# Design review: an antibody Fv against a Lactobacillales universal stress protein

A lysine stands out at this site on the universal stress protein from Lactobacillales. It sits where a glycine-containing loop becomes a helix, with acidic neighbours close by. All structures and binding effects described here are computed predictions, not experimental measurements.

Target sequence: MPQEYQRVLVAIDGSKESDLAFKKAVQVAKRNKAALISLHVINDSDSVFSYGYAGIDLNQLIANETKESKEKLDTLLLYAKEQGVDSVQSIIEFGNPKKLIAKTIPEKEKIDLIIVGATGLNAIERVLVGSVASYVITHAACDVLVVRDEISE

Starting Fv: VH: QVQLQQSGPRLVRPSQTLSLTCAISGDSTDWILDAYSWIRQSPSRGLEWLGRTYFFSRRRNDYAVSVKSRITVNPDTSRNQFTLQLNSVTPEDTALYYCARSDNLGFSGRGPFAYWGQGTLVTVSS VL: QSALTQPASVSGSPGQSITISCTGTSSDIGGYNYVSWYQQHPDKAPKVLLYEVSKRPSGVSSRFSGSKSGNTASLTISGLQAEDQADYHCSSAASGSTLVFGGGTKLTVL

Predicted structure:
Amino acid sequence: MPQEYQRVLVAIDGSKESDLAFKKAVQVAKRNKAALISLHVINDSDSVFSYGYAGIDLNQLIANETKESKEKLDTLLLYAKEQGVDSVQSIIEFGNPKKLIAKTIPEKEKIDLIIVGATGLNAIERVLVGSVASYVITHAACDVLVVRDEISE
Amino acid sequence: QVQLQQSGPRLVRPSQTLSLTCAISGDSTDWILDAYSWIRQSPSRGLEWLGRTYFFSRRRNDYAVSVKSRITVNPDTSRNQFTLQLNSVTPEDTALYYCARSDNLGFSGRGPFAYWGQGTLVTVSS
Amino acid sequence: QSALTQPASVSGSPGQSITISCTGTSSDIGGYNYVSWYQQHPDKAPKVLLYEVSKRPSGVSSRFSGSKSGNTASLTISGLQAEDQADYHCSSAASGSTLVFGGGTKLTVL
């Protein structure tokens, strides 16, 4: 039977595990002839509160992070196209990564597969499954693929 | 398996240019996703990152402040190699030189150096 | 002078736990979660023990663990073994798209 994933979302946060998740998502999208949507969430809830008290220019900080995120996603888009994925797009969002990845973006973009790394960049201790991945597994309305560091042995 | 093989002279005179080559072999070389660095080691300084070549929307190079005025890292994707050029060397540039690869997509070159060359001890003296 | 400060040496006996510190600033360890640790035996290239502060590559013993607080990262080696005798290096991403290493720590197993 052919695979039926048509719109695949992958979450990007700059960790090794999100990089592995992205590479897997490219393979899945290519195999299914699916659209690949790369999502980077800039988590602004804690940072906005702290920066406001420190007197930091929030507009400049947001602009710098948005520029870096666009450059990152443009690099990933080029790689995906070079690998043969025909439909690739990128989304930058601000807010809570758990809800955006599990619910908001999948509903808006009609995602039928969510791909995430097992852990993210801000892991506090060594754990097998991070808080974002755990939330997505529990709350997503579609299939979820959790990607671990895979070593060929 | 990825292997990094270094070549270049082991003795360089003061004021000359140190040139080293790192050849990359193996199944999974990716010039868009991977970053390639030069790192040196000496007893007085320990490990010192010198610079890298990587792709971040376009091909870029970053260099350590301490050598920025004298260093060039050149990718050669057609030969699957990259080079170090360090101009105007002094005896303080005597060190064991390594090339290295990191494969962190998120911020290329900021991940761990998972693959290292064998090292080349370069002596700078007259 | 290295940008990150590590103790020059530490020692321990087999079975003990030891911790190696790596102290920087808000421009490196304090501002980035790209902190790595490397083990280096004599005449060998460094080998990754930890990345992204506390993550351990496959094939690295669970005796190695990492953390950070503020501007200081820590490597802990539990159940010290003779083969742990080596040099240990920390690194961090730093501002201006740069990367810095610590000065290195020689671990002696008594």

That lysine is target K16. Binder residues are marked HC (heavy chain) or LC (light chain), and numbering runs sequentially along each chain, not by an antibody scheme. Each step is compared with the template, the best design so far.

## Step 1: HC N104->Y

The HC N104->Y variant is predicted to bind far more tightly than the starting template. In CDR-H3, the asparagine only grazes target G14, S15, K16 and D19, whereas the tyrosine rests against S15 and K16. Its broad ring probably suits the lysine's hydrocarbon stem.

Elsewhere, HC S108 gains a hydrogen bond to target E68, while HC L105 loses its packing against target D19 and LC Y51 its hydrogen bond to target E17. The edit is carried forward.

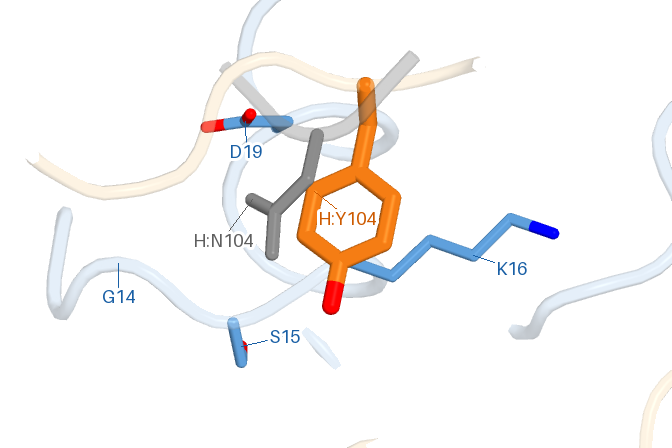
HC N104->Y beside target G14, S15, K16 and D19, with the old side chain gray, the new one orange and target residues blue. Only one of the repeated predictions is pictured each time, with dashes for its possible hydrogen bonds; the text counts only contacts that most of the models share.

## Step 2: HC F107->W and LC S54->R

For HC F107->W with LC S54->R, the computed call is improved binding. The CDR-H3 tryptophan keeps the phenylalanine's contacts with target D13, G14, H40, E68 and K72, and also reaches S69. It adds a hydrogen bond to the target D13 backbone, something an indole can offer and a phenyl ring cannot.

In CDR-L2, the serine hardly reaches the target, but arginine hydrogen-bonds to the backbone of target A123 and I124 and lies along I124 and E125. Either edit could supply the gain, and both enter the template.

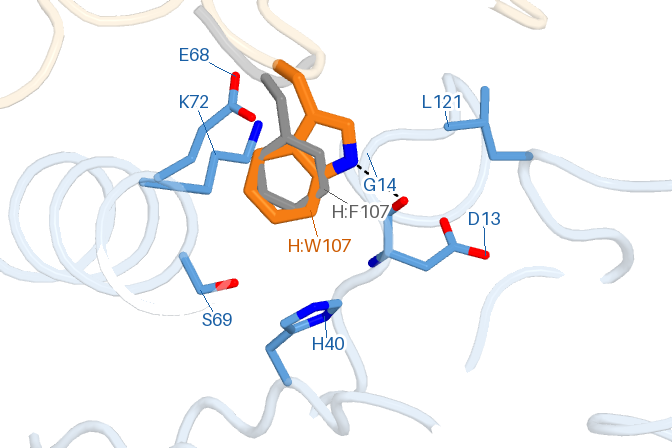
HC F107->W among target D13, G14, H40, E68, S69 and K72.

## Step 3: HC G106->K and LC Y51->R

HC G106->K with LC Y51->R is expected to weaken the complex greatly. In the template, the CDR-H3 glycine makes backbone hydrogen bonds to target D19 and K72, while the framework tyrosine leans on target K16 and hydrogen-bonds to D149. The variant cannot be placed reliably, so crowding by the new lysine and repulsion between arginine and target K16 are only possibilities. Neither edit is kept.

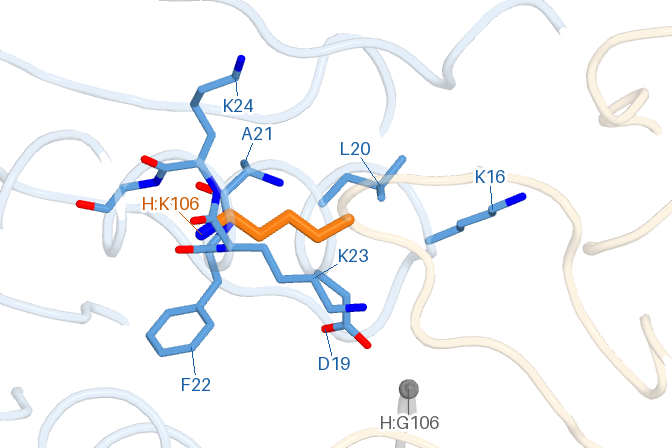
HC G106->K, laid onto the earlier design's pose, near target K16, D19, L20 and K23.

## Step 4: HC Y104->N

If HC Y104->N is introduced, predicted binding falls sharply. Packing against target S15, K16 and D19 dwindles to a light touch. This lone reversion shows that the tyrosine still matters after step 2, and the template retains it.

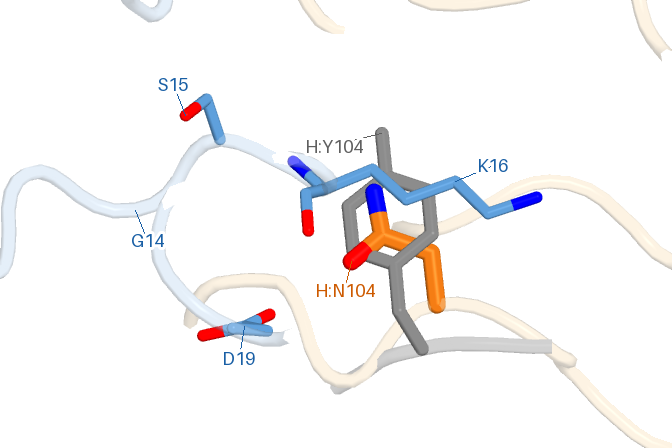
HC Y104->N beside target G14, S15, K16 and D19.

## Step 5: HC Y104->D

Following HC Y104->D, the modelled complex shows severely impaired binding. Aspartate gives up the ring's packing and merely brushes target D19, without pairing with K16. The salt bridge from HC D103 to target K16 also goes, as do hydrogen bonds from HC G106 to target D19 and from HC W107 to target D13. As with asparagine, a short polar side chain seems unable to fill this space. The template stands.

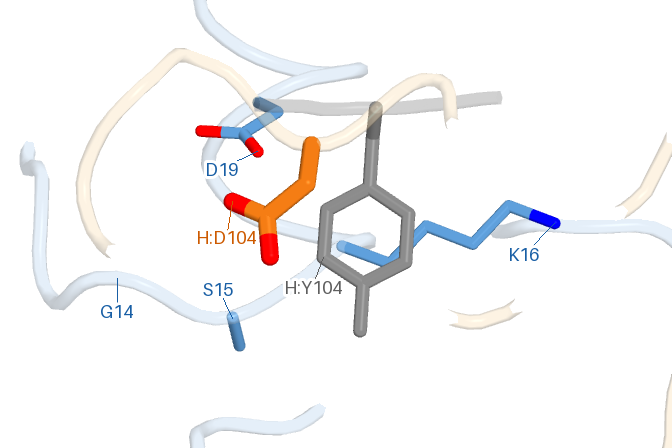
HC Y104->D near target G14, S15, K16 and D19.

## Step 6: LC N33->M and LC R54->K

LC N33->M with LC R54->K seems to diminish computed affinity. The CDR-L1 methionine still touches target L121 but lacks the asparagine's hydrogen bond to N122. Lysine likewise stays against target I124 and E125 without arginine's bonds to the backbone. Hydrogen bonding to this loop probably matters, though the two losses cannot be separated. Both edits are dropped.

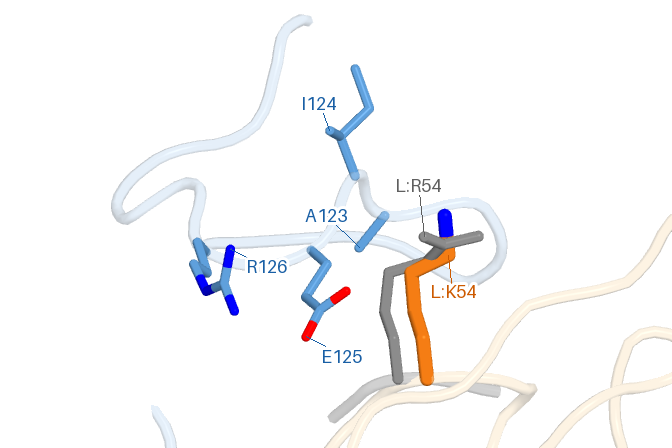
LC R54->K alongside target A123, I124, E125 and R126.

## Step 7: HC F55->N and LC Y34->W

The variant with HC F55->N and LC Y34->W is predicted to bind far less tightly. In CDR-H2, asparagine loses the phenylalanine's hold on target T75 and L78. In CDR-L1, tyrosine's hydrogen bond to the target G14 backbone and contact with L121 give way to tryptophan against E65.

The whole pose shifts, bringing LC G31 and Y32 to target N64 and taking HC F56 away from target E68 and E71. Lost hydrophobic contact, added bulk or both could be responsible. The template is unchanged.

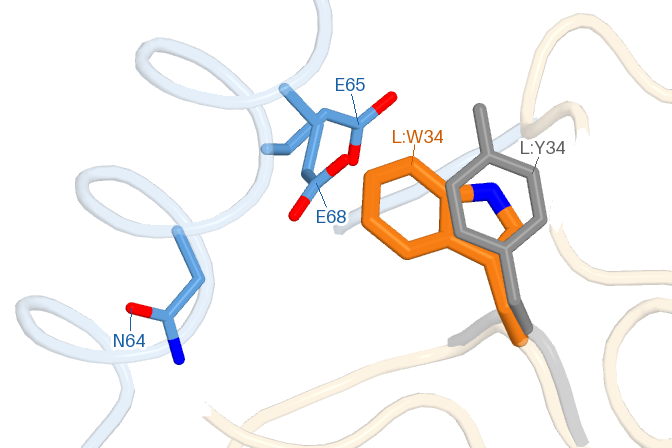
LC Y34->W near target N64, E65 and E68, with the old binder laid onto the new pose.

## Step 8: HC D30->M and HC F56->E

For HC D30->M with HC F56->E, the prediction is weakened binding. The CDR-H1 aspartate touches target Y79, whereas methionine finds no lasting partner. In CDR-H2, glutamate retains contact with target E71 and K72 but loses E68, and its negative charge probably sits poorly beside E71. Neither edit goes forward.

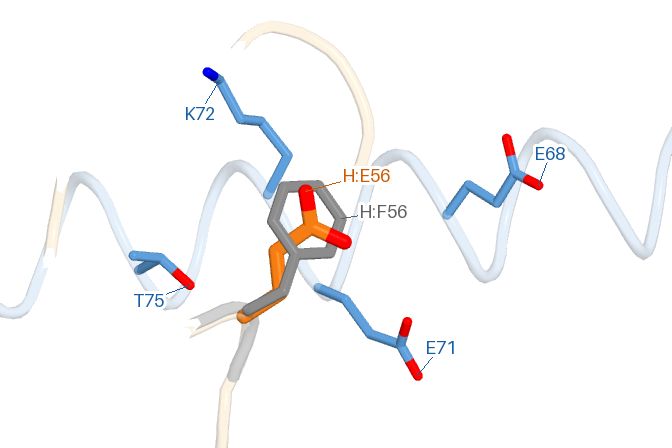
HC F56->E facing target E68, E71, K72 and T75.

## Step 9: LC P57->Y

LC P57->Y is expected to leave binding about the same. The CDR-L2 proline has no stable target contact, and tyrosine only skims target K16 and S152. Although LC Y51 gains a hydrogen bond to target E17, a ring with so little to rest on apparently adds little. The template keeps proline.

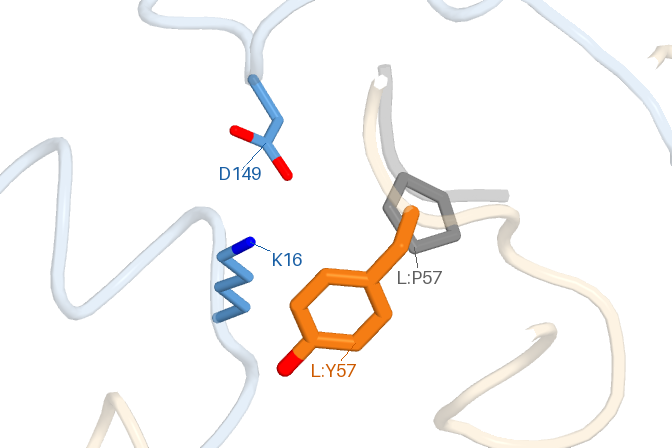
LC P57->Y with target K16 and D149.

## Step 10: HC F56->E and HC R110->Y

If HC F56->E and HC R110->Y are introduced, modelled binding weakens greatly. Glutamate again sits beside target E71, while the CDR-H3 tyrosine replaces arginine's salt bridge to target E68 with no steady contact. HC W107 also loses target E68 and S69, and HC S57 loses target E71. Both edits make the binder more negative opposite an acidic helix face, a likely cause. They are discarded.

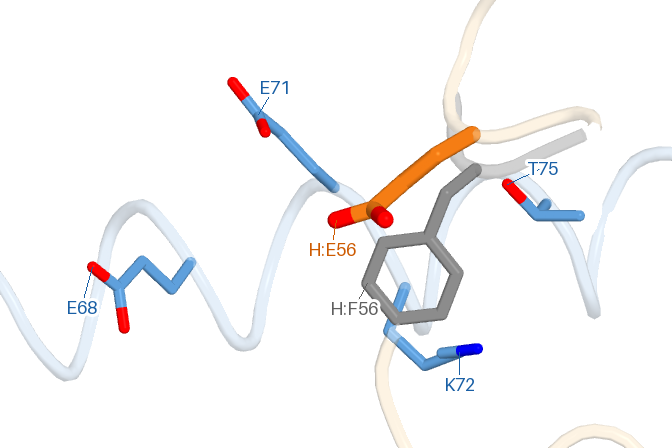
HC F56->E beside target E68, E71, K72 and T75.

## Step 11: HC Y104->N and HC W107->F

Following HC Y104->N and HC W107->F, the complex shows much poorer predicted binding. Asparagine only grazes the target K16 region. Phenylalanine keeps just target G14 and K72, losing the bond to the D13 backbone, and HC S108 loses its bond to target E68. Since HC Y104->N alone is very costly, the tryptophan's share is unclear. The template keeps both residues.

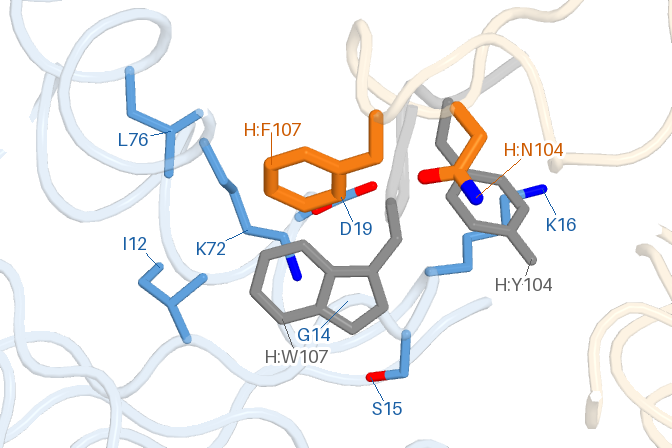
HC W107->F and HC Y104->N around target G14, S15, K16, D19 and K72.

## Step 12: HC F55->T and LC Y51->E

HC F55->T with LC Y51->E appears to cut computed affinity steeply. Threonine, like asparagine earlier, lets go of target T75 and L78. Glutamate scarcely reaches target K16 despite its opposite charge, and the tyrosine's bond to target D149 disappears. HC S108 gains a hydrogen bond to target E71, but HC I32 and F56 lose contacts along that helix. Neither edit is adopted.

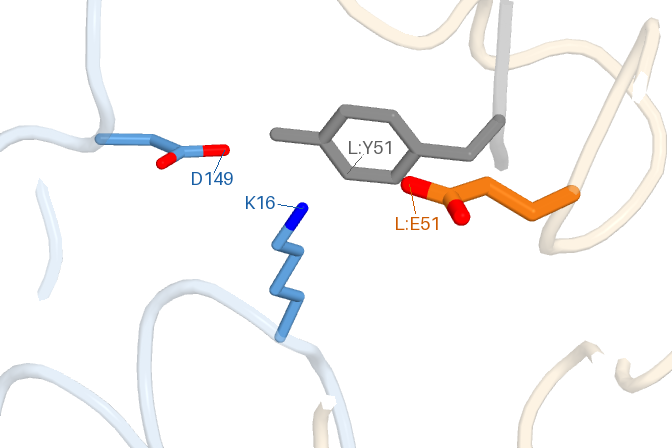
LC Y51->E near target K16 and D149.

## Step 13: HC R110->H and LC Y51->Q

The variant with HC R110->H and LC Y51->Q is predicted to bind much less tightly. It removes the arginine paired with target E68 and the ring that contacts target K16 and D149. Those losses are plausible causes, but no dependable pose emerges to show what the replacements do. The template stays.

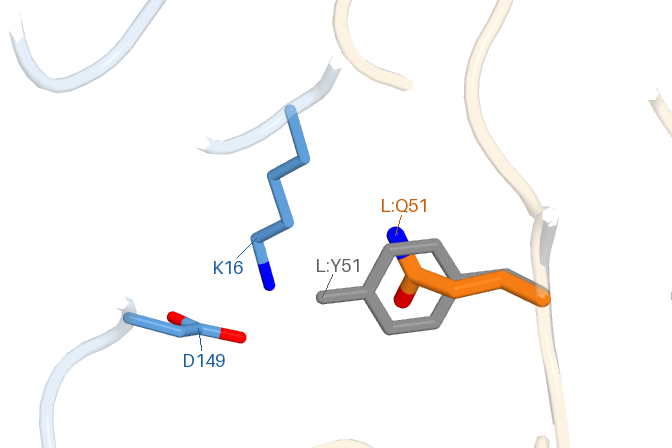
LC Y51->Q, laid onto the earlier design's pose, with target K16 and D149.

## Step 14: HC F56->Y and LC R56->I

For HC F56->Y with LC R56->I, the computed call is stronger binding. Tyrosine preserves the ring's contacts with target E68, E71 and K72 and adds a hydrogen bond to the E68 backbone. In CDR-L2, isoleucine rests against target R126, where arginine had brought a like charge close. The new bond and the relieved repulsion may both help, and both edits join the template.

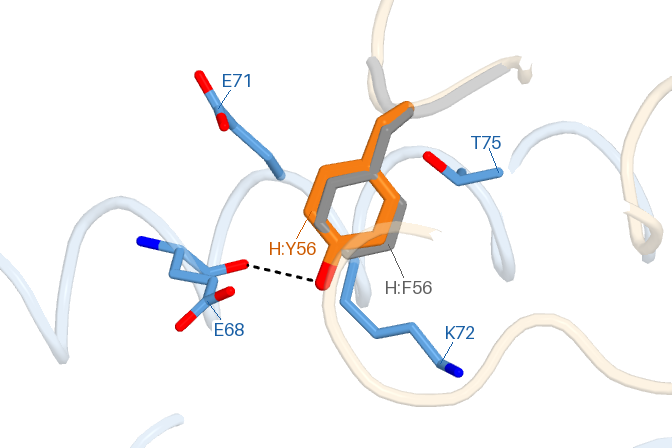
HC F56->Y against target E68, E71, K72 and T75.

## Step 15: HC Y104->N and HC W107->F

On this template, HC Y104->N with HC W107->F is expected to weaken the complex severely. Asparagine makes no lasting contact. Phenylalanine touches target G14, E68 and K72 but loses D13 and H40. HC Y56 also loses its packing and hydrogen bond at target E68, suggesting that CDR-H3 helps seat the neighbouring loop. Neither reversion is kept.

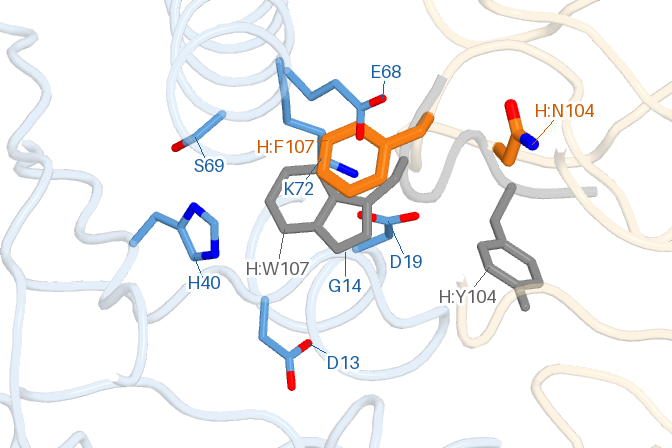
HC W107->F and HC Y104->N among target D13, G14, D19, H40, E68 and K72.

## The resulting design

The best design is the step 14 template, carrying HC F56->Y, HC N104->Y, HC F107->W, LC S54->R and LC R56->I. It is predicted to bind far better than the start, and its interface is modelled with confidence.

Final Fv: VH: QVQLQQSGPRLVRPSQTLSLTCAISGDSTDWILDAYSWIRQSPSRGLEWLGRTYFYSRRRNDYAVSVKSRITVNPDTSRNQFTLQLNSVTPEDTALYYCARSDYLGWSGRGPFAYWGQGTLVTVSS VL: QSALTQPASVSGSPGQSITISCTGTSSDIGGYNYVSWYQQHPDKAPKVLLYEVRKIPSGVSSRFSGSKSGNTASLTISGLQAEDQADYHCSSAASGSTLVFGGGTKLTVL

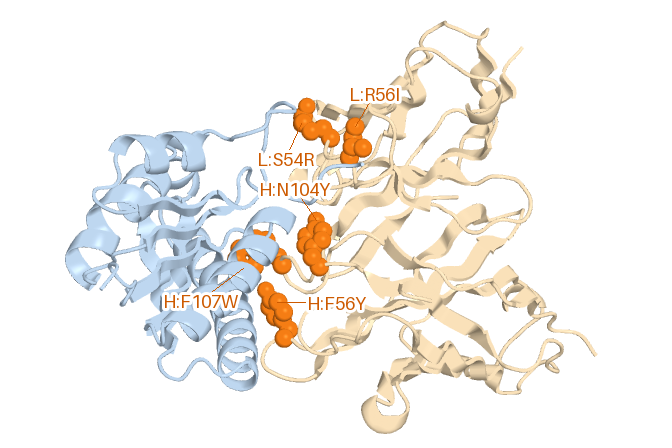
The final complex, with the target pale blue, the binder pale orange and side chains that differ from the start as orange spheres.

## What this target wants

The predictions most clearly favor tyrosine at HC 104, against target S15, K16 and D19. On the evidence of paired edits, they also favor side chains that both pack and hydrogen-bond to the target backbone: tryptophan at HC 107, tyrosine at HC 56 and arginine at LC 54. An uncharged side chain at LC 56 appears to suit target R126.

With the same caveat, they favor keeping the rings of HC F55, LC Y34 and LC Y51, the small HC G106, the amide of LC N33 and the positive charge of HC R110 opposite target E68. They disfavor short polar residues at HC 104, an acid at HC 56 beside target E71, and trading a ring on target K16 for a negative charge.